The target is a DUF4258 domain-containing protein from Alphaproteobacteria: MFSISTKQARTDVKQSLTPSVATEKIRTLASDDNANWWTTDHYKKQLNERDTISSDIKQLLRTGYVYAEGTESSVSGLWKYRMEGKTPNSNNRTIVVVVIPDFSDRSIKFVTVFWRDSDG

The starting design is a 91-residue minibinder: NFYLENLEGLSLAEKKKVIKIFIKEADKFEKEVKKIKNKKLRRKAMDAVYLFLEEAEDYADGDPANFDAVAGQQKLIDLYKKVEEAKKADQ

Predicted complex (target, then binder):
């Protein structure tokens, strides 16, 4: 009786970027004046509830860091990353923004924004 | 009490509708969580609500054909349980 194998189904795919590479590439994309920025309704609601930092998001993307590995987005081949940092209007609180960059399309979609300490 | 039947084998149009229904329910949970007085309980419950909304809104805007409605409903039920637990602990 043999069964070798079907072995391993190889997972396809594309892997998320490492945090350091994602940091670099998102910062570059945020500095590209020709890049397209898209938002979800959820992001708009969350940012509106945090209106003191609404003008800081571009600076956050240009100076912040990704620390966590990306997670899958709803679109195969695109990944969600959490970009984090403090900004002039954050009053020493860390902002987290969740984005789905599409580097080949030179676009970035904003999924949500929140305070790292989750006070609302 | 939230529960939809027949969530397997949905068409794209049906998935779009189901995702919208799930978002609407999670928005109701968000409103309930805002009434929780204990800051730590409220924060934990709200994080769970926002995690659900983040995922559901991504599918609604991105590629809803990839949405697993059966798994999504279980996540929404689990979210309801977490919200109710926080409300009871806050009493």
């Amino acid at each position: 009786m043999f069964s070798i194998s079907t072995k391993q189904a190889r997972t396809d795919v594309k892997q998320s970027l490492t945090p350091s590479v994602a940091t670099e590439k998102i910062r570059t994309l945020a500095s590209d004046d020709n890049a397209n920025w898209w938002t979800t309704d959820h992001y708009k609601k969350q940012l509106n509830e945090r209106d003191t930092i609404s003008s800081d998001i571009k600076q956050l993307l240009r100076t912040g860091y990704v620390y966590a590995e990306g997670t899958e987005s709803s679109v195969s081949g695109l990944w969600k990353y959490r970009m984090e940092g403090k900004t002039p209007n954050s009053n020493n609180r860390t902002i987290v923004v969740v984005v789905i960059p599409d580097f080949s399309d030179r676009s970035i979609k904003f999924v949500t924004v929140f305070w790292r300490d989750s006070d609302g | 009490n939230f529960y939809l039947e027949n969530l397997e084998g949905l068409s794209l149009a049906e998935k779009k509708k189901v995702i919208k229904i799930f978002i609407k329910e999670a928005d109701k949970f968000e409103k309930e969580v805002k009434k929780i007085k204990n800051k730590k309980l409220r924060r934990k419950a709200m994080d769970a609500v926002y995690l659900f909304l983040e995922e559901a809104e991504d599918y609604a805007d991105g590629d809803p054909a990839n949405f697993d409605a059966v798994a999504g409903q279980q996540k929404l039920i689990d979210l309801y349980k977490k919200v109710e637990e926080a409300k009871k602990a806050d009493q």

The target's site combines a helix bearing His42, Lys45 and Glu49, strands bearing Arg82, Lys109 and Val111, and loops around Ser74 and Ser118. The binder meets it mainly through its second helix, with help from its first helix and a loop. All structures and binding effects here come from computation, and none is an experimental observation. Each variant is made from and compared with the template, the best design so far, beginning with the starting design.

What does R43N, in the binder's second helix, do?

Result: The variant is predicted to bind worse. Binder Arg43 hydrogen-bonds to the backbone of target Arg116 and lies against Asp117 and Ser118. With asparagine, the binder has no reliable placement. A long, positive side chain probably suits this acidic loop better than a short, neutral one.

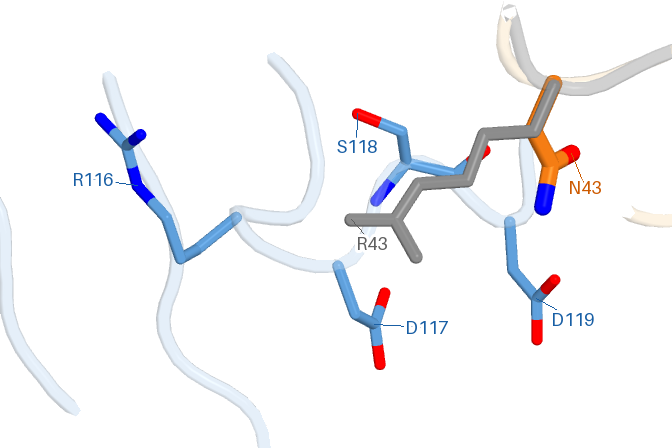
R43N is overlaid on the template's pose near target Arg116, Asp117, Ser118 and Asp119, with the old side chain gray, the new one orange and target residues blue. Dashes in these pictures mark polar contacts in a single prediction; the discussion ignores those that don't recur across predictions.

How does E30L, in the binder's first helix, fare?

Result: It brings a large predicted loss. Binder Glu30 forms a salt bridge with target Lys45, although it also sits near the like-charged Glu49. The leucine variant finds no convincing pose, which suggests that a polar side chain here is worth more than relief from that repulsion.

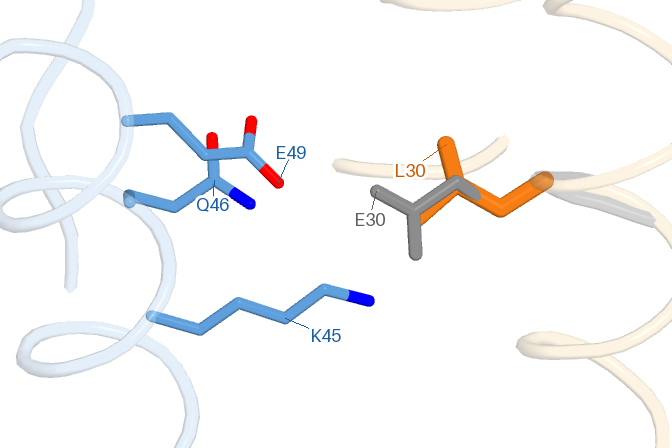
E30L is overlaid on the template's pose beside target Lys45, Gln46 and Glu49.

What happens when E54Q puts an amide in place of an acid on the binder's second helix?

Result: The modelled interface deteriorates sharply. Binder Glu54 pairs with target Lys80 and Arg82 while resting on Val98 and Val111. Glutamine has nearly the same shape, yet the binder's position becomes uncertain, so the negative charge is probably what matters.

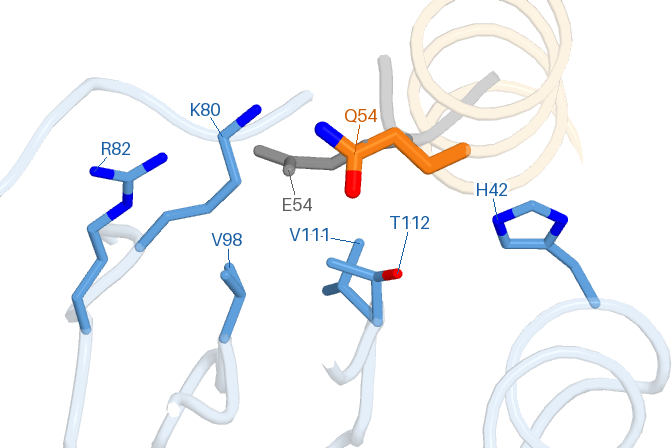
E54Q is shown with target Lys80, Arg82, Val98 and Val111.

What follows from lengthening another acid on that helix with D58E?

Result: Predicted binding is about the same, and the template stays. Like aspartate, binder Glu58 hydrogen-bonds to target Ser74 and pairs with Lys109, and it also reaches Ile100 and Val111. Elsewhere, binder Lys34 loses its salt bridge to target Glu49 and binder Leu53 leaves target His42, perhaps offsetting the added packing.

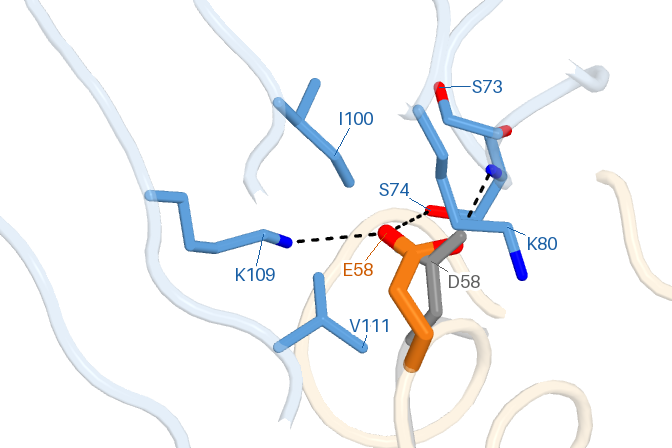
D58E is shown with target Ser74, Ile100, Lys109 and Val111.

And what of an aromatic ring at the same position, D58F?

Result: This variant is predicted to bind far worse. No dependable pose emerges. Phenylalanine can supply neither the side-chain hydrogen bonds nor the salt bridge that both acids make, and its bulk may also fit poorly beside target Ser74.

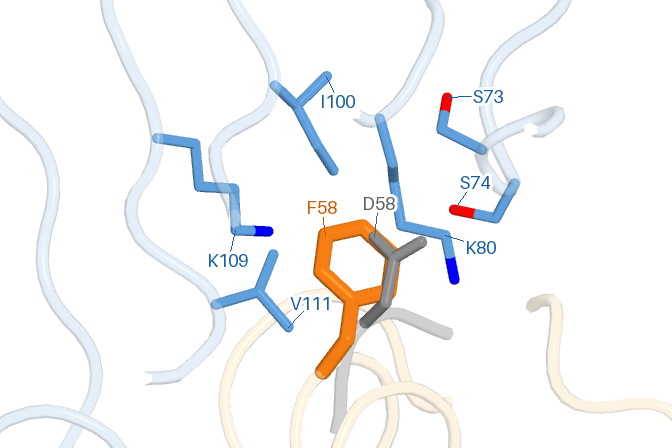
D58F appears among target Ser73, Ser74, Lys80 and Lys109.

What does D63L do in the binder's loop?

Result: The prediction is essentially unchanged, and the swap is not kept. Binder Asp63 touches target Val75 and hydrogen-bonds through its backbone to Ser74, whereas leucine holds no lasting contact. The pose shifts: binder Glu30 parts from target Lys45, while binder Arg42, Phe52 and Glu55 meet target Asp119, Phe2 and Met1, respectively. These changes may roughly cancel.

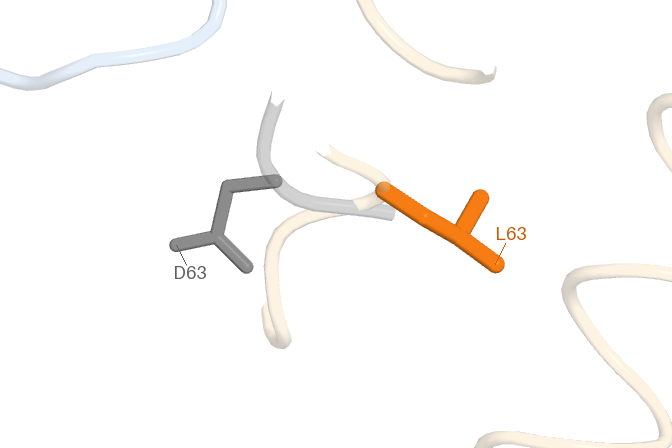
D63L is shown with the template laid onto the variant's pose and no target residue near enough to draw.

How does G62I, at the end of the binder's second helix, turn out?

Result: It gives a predicted loss. Binder Gly62 only grazes target Ser74, Val75 and Lys109, and with isoleucine the complex cannot be modelled with confidence. A branched side chain may crowd this spot, or the helix end may need glycine's backbone freedom.

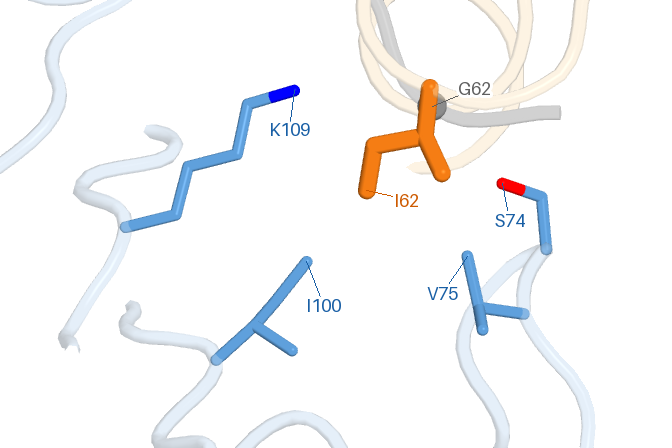
G62I is shown with target Ser74, Val75, Ile100 and Lys109.

What happens with D63N, back in the binder's loop?

Result: The modelled interface improves greatly, and this variant becomes the template. Binder Asn63 lies against target Ser74 and hydrogen-bonds to its backbone. Binder Arg42 gains a salt bridge to target Asp119, and binder Met46 settles on target Ser118. The binder gives up the salt bridges from Glu30 to target Lys45 and from Asp58 to target Lys109, along with Asn66's hydrogen bond. Since leucine also removes the charge without a gain, the amide's hydrogen bonding probably contributes.

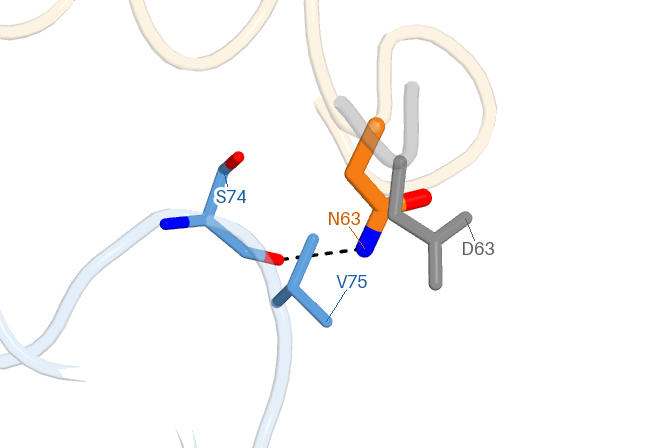
D63N appears beside target Ser74 and Val75.

What is the effect of removing a hydroxyl from the binder's second helix with Y59F?

Result: Predicted binding holds level, so the template keeps Tyr59. Either ring rests against target Ser74, suggesting that the hydroxyl adds little.

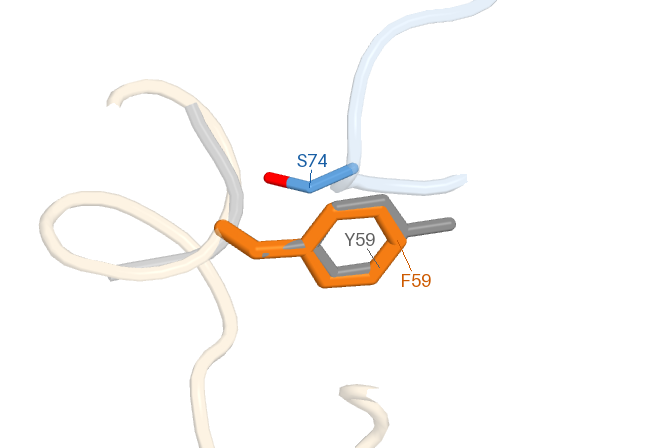
Y59F is shown next to target Ser74.

How does D47N, earlier in that helix, fare?

Result: The predicted loss is large. Binder Asp47 hydrogen-bonds to target Ser118, but asparagine keeps no stable contact, and binder Met46 also leaves that serine. Binder Asp58 regains target Lys109, evidently without compensating. The charged carboxylate is probably the better hydrogen-bond partner for this target loop.

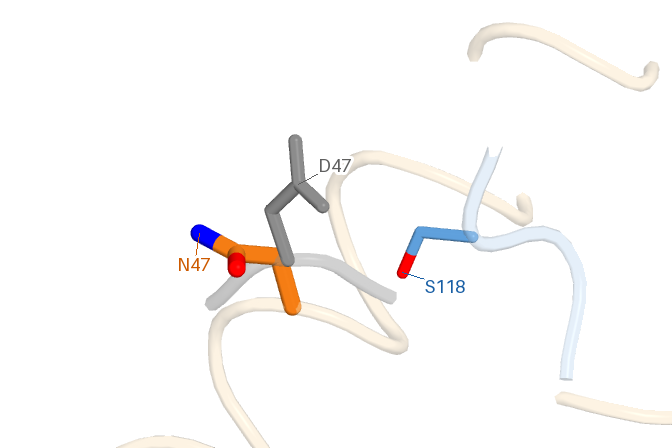
D47N is shown next to target Ser118.

What does R43N do now that the template carries Asn63?

Result: The variant is predicted to bind much worse. Here binder Arg43 lies along target Asp117 and forms a salt bridge with Asp119, whereas asparagine merely brushes the loop. New salt bridges appear, including those from binder Asp47 to target Arg82 and Arg116, but binder Leu53 loses target His42. In both templates, arginine's reach and charge seem to matter.

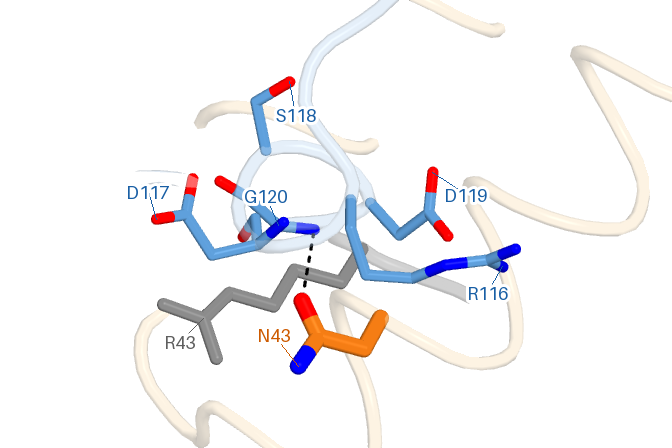
R43N appears with the target stretch from Arg116 to Gly120.

What comes of D61V, late in the binder's second helix?

Result: It is predicted to bind better, and Val61 joins Asn63 in the template. Binder Asp61 touches target Thr40 and forms a salt bridge with Lys109. Valine gives up the charge pair but nestles among target Trp38, Thr39, Thr40, Lys109 and Val111. These residues offer considerable nonpolar surface, which likely suits a compact hydrophobic side chain. Binder Asp27 also gains packing against target His42.

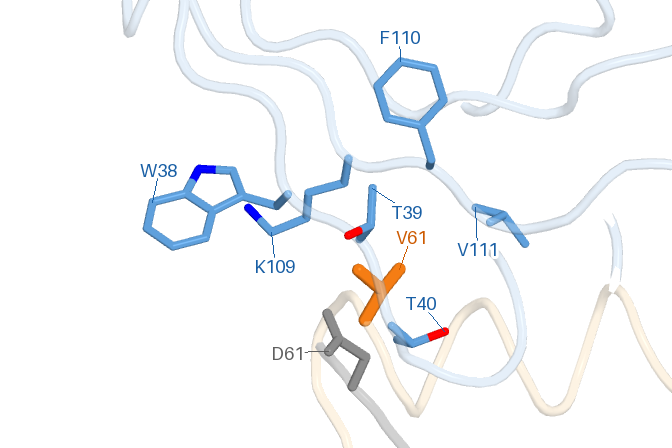
D61V is shown with target Trp38, Thr39, Thr40, Lys109 and Val111.

What does D27L do on the binder's first helix?

Result: The modelled interface deteriorates severely. Binder Asp27 touches and hydrogen-bonds to target His42 and pairs with Lys45. Leucine retains only the packing against the histidine. Binder Glu30 also loses its salt bridge to target Arg50, and binder Arg43 its hydrogen bond to the backbone of target Asp117. Packing alone apparently cannot replace the polar links to the target's helix.

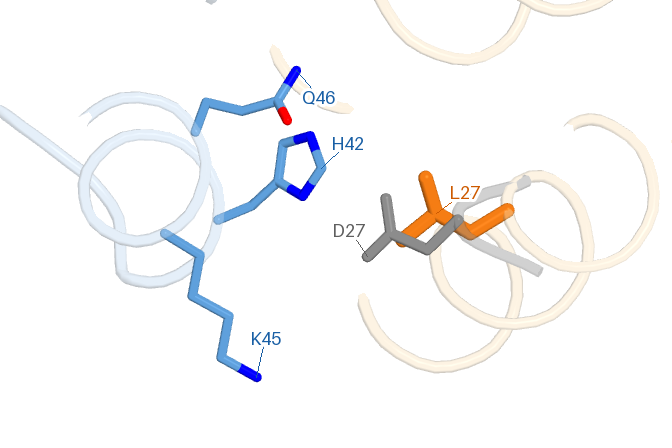
D27L appears beside target His42, Lys45 and Gln46.

How does Y50Q, midway along the binder's second helix, compare?

Result: There is no clear predicted change, and the template stands. Binder Tyr50 hydrogen-bonds to target Arg50 and leans on Phe114 and Ser118. Glutamine keeps only the Phe114 contact, so neither the ring nor that hydrogen bond appears essential.

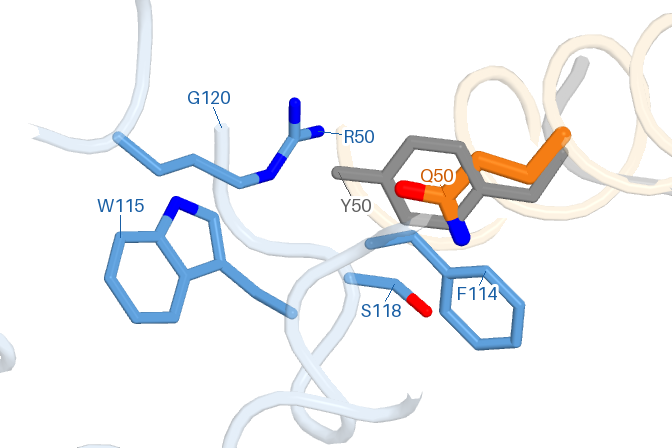
Y50Q is shown with target Arg50, Phe114 and Ser118.

And how does Y50L compare at the same position?

Result: It produces a large predicted loss. The binder adopts a different pose, with its Leu50 against target Val111 and Thr112 instead of Phe114. Tyrosine and glutamine both reach farther and end in polar groups, which may help hold the template's arrangement, though the contacts do not settle the cause.

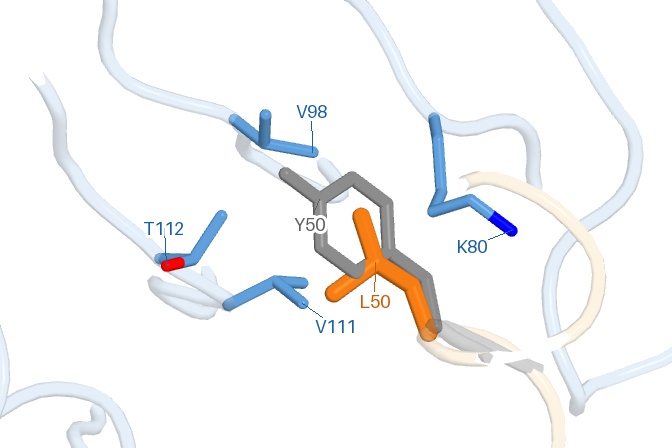
Y50L is shown near target Lys80, Val98, Val111 and Thr112, with the template laid onto the variant's pose.

What happens when L53F enlarges a nonpolar side chain on the binder's second helix?

Result: Modelled binding stays about level, and the template retains Leu53. Both side chains sit against target His42. With phenylalanine, binder Asp27 loses its packing on that histidine, so the larger ring seems to offer no net benefit.

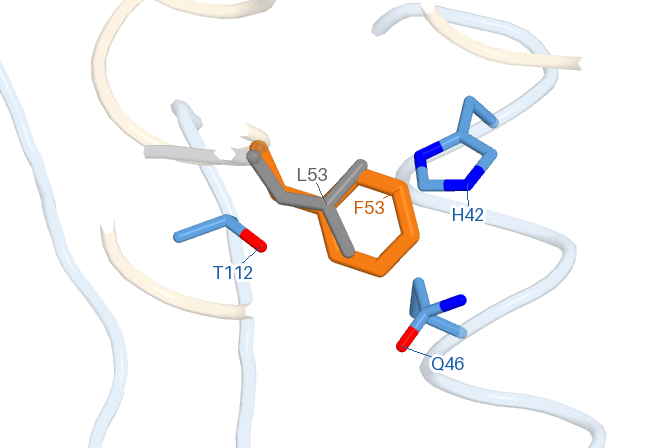
L53F appears with target His42, Gln46 and Thr112.

The best design overall carries D63N and D61V, has a confidently modelled interface, and is predicted to bind far better than the start: NFYLENLEGLSLAEKKKVIKIFIKEADKFEKEVKKIKNKKLRRKAMDAVYLFLEEAEDYAVGNPANFDAVAGQQKLIDLYKKVEEAKKADQ

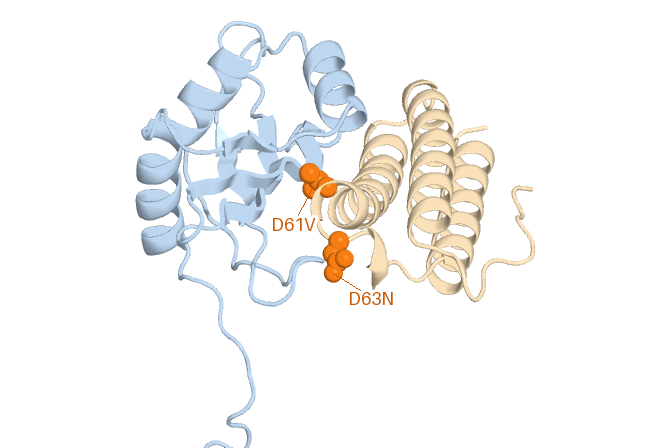
The final complex shows the target in pale blue and the binder in pale orange, with the D61V and D63N side chains as orange spheres.

For this target, the predictions favor a binder that matches charges locally. Acids suit binder position 54, facing target Lys80 and Arg82, and positions 27 and 30, facing the target's helix. Either acid serves at binder position 58, beside target Ser74. The target loop from Asp117 to Asp119 is best met by the binder's long, positive Arg43 and hydrogen-bonding Asp47. A compact nonpolar valine is favored at binder position 61, against target Trp38 and Val111, and a neutral, polar asparagine at 63, against target Ser74.

The predictions allow some freedom at binder positions 53 (leucine or phenylalanine), 59 (tyrosine or phenylalanine) and 50 (tyrosine or glutamine). They disfavor leucine at 27, 30 or 50, amides in place of the charges at 43, 47 or 54, an aromatic ring at 58, and a bulky branched residue in place of the binder's Gly62.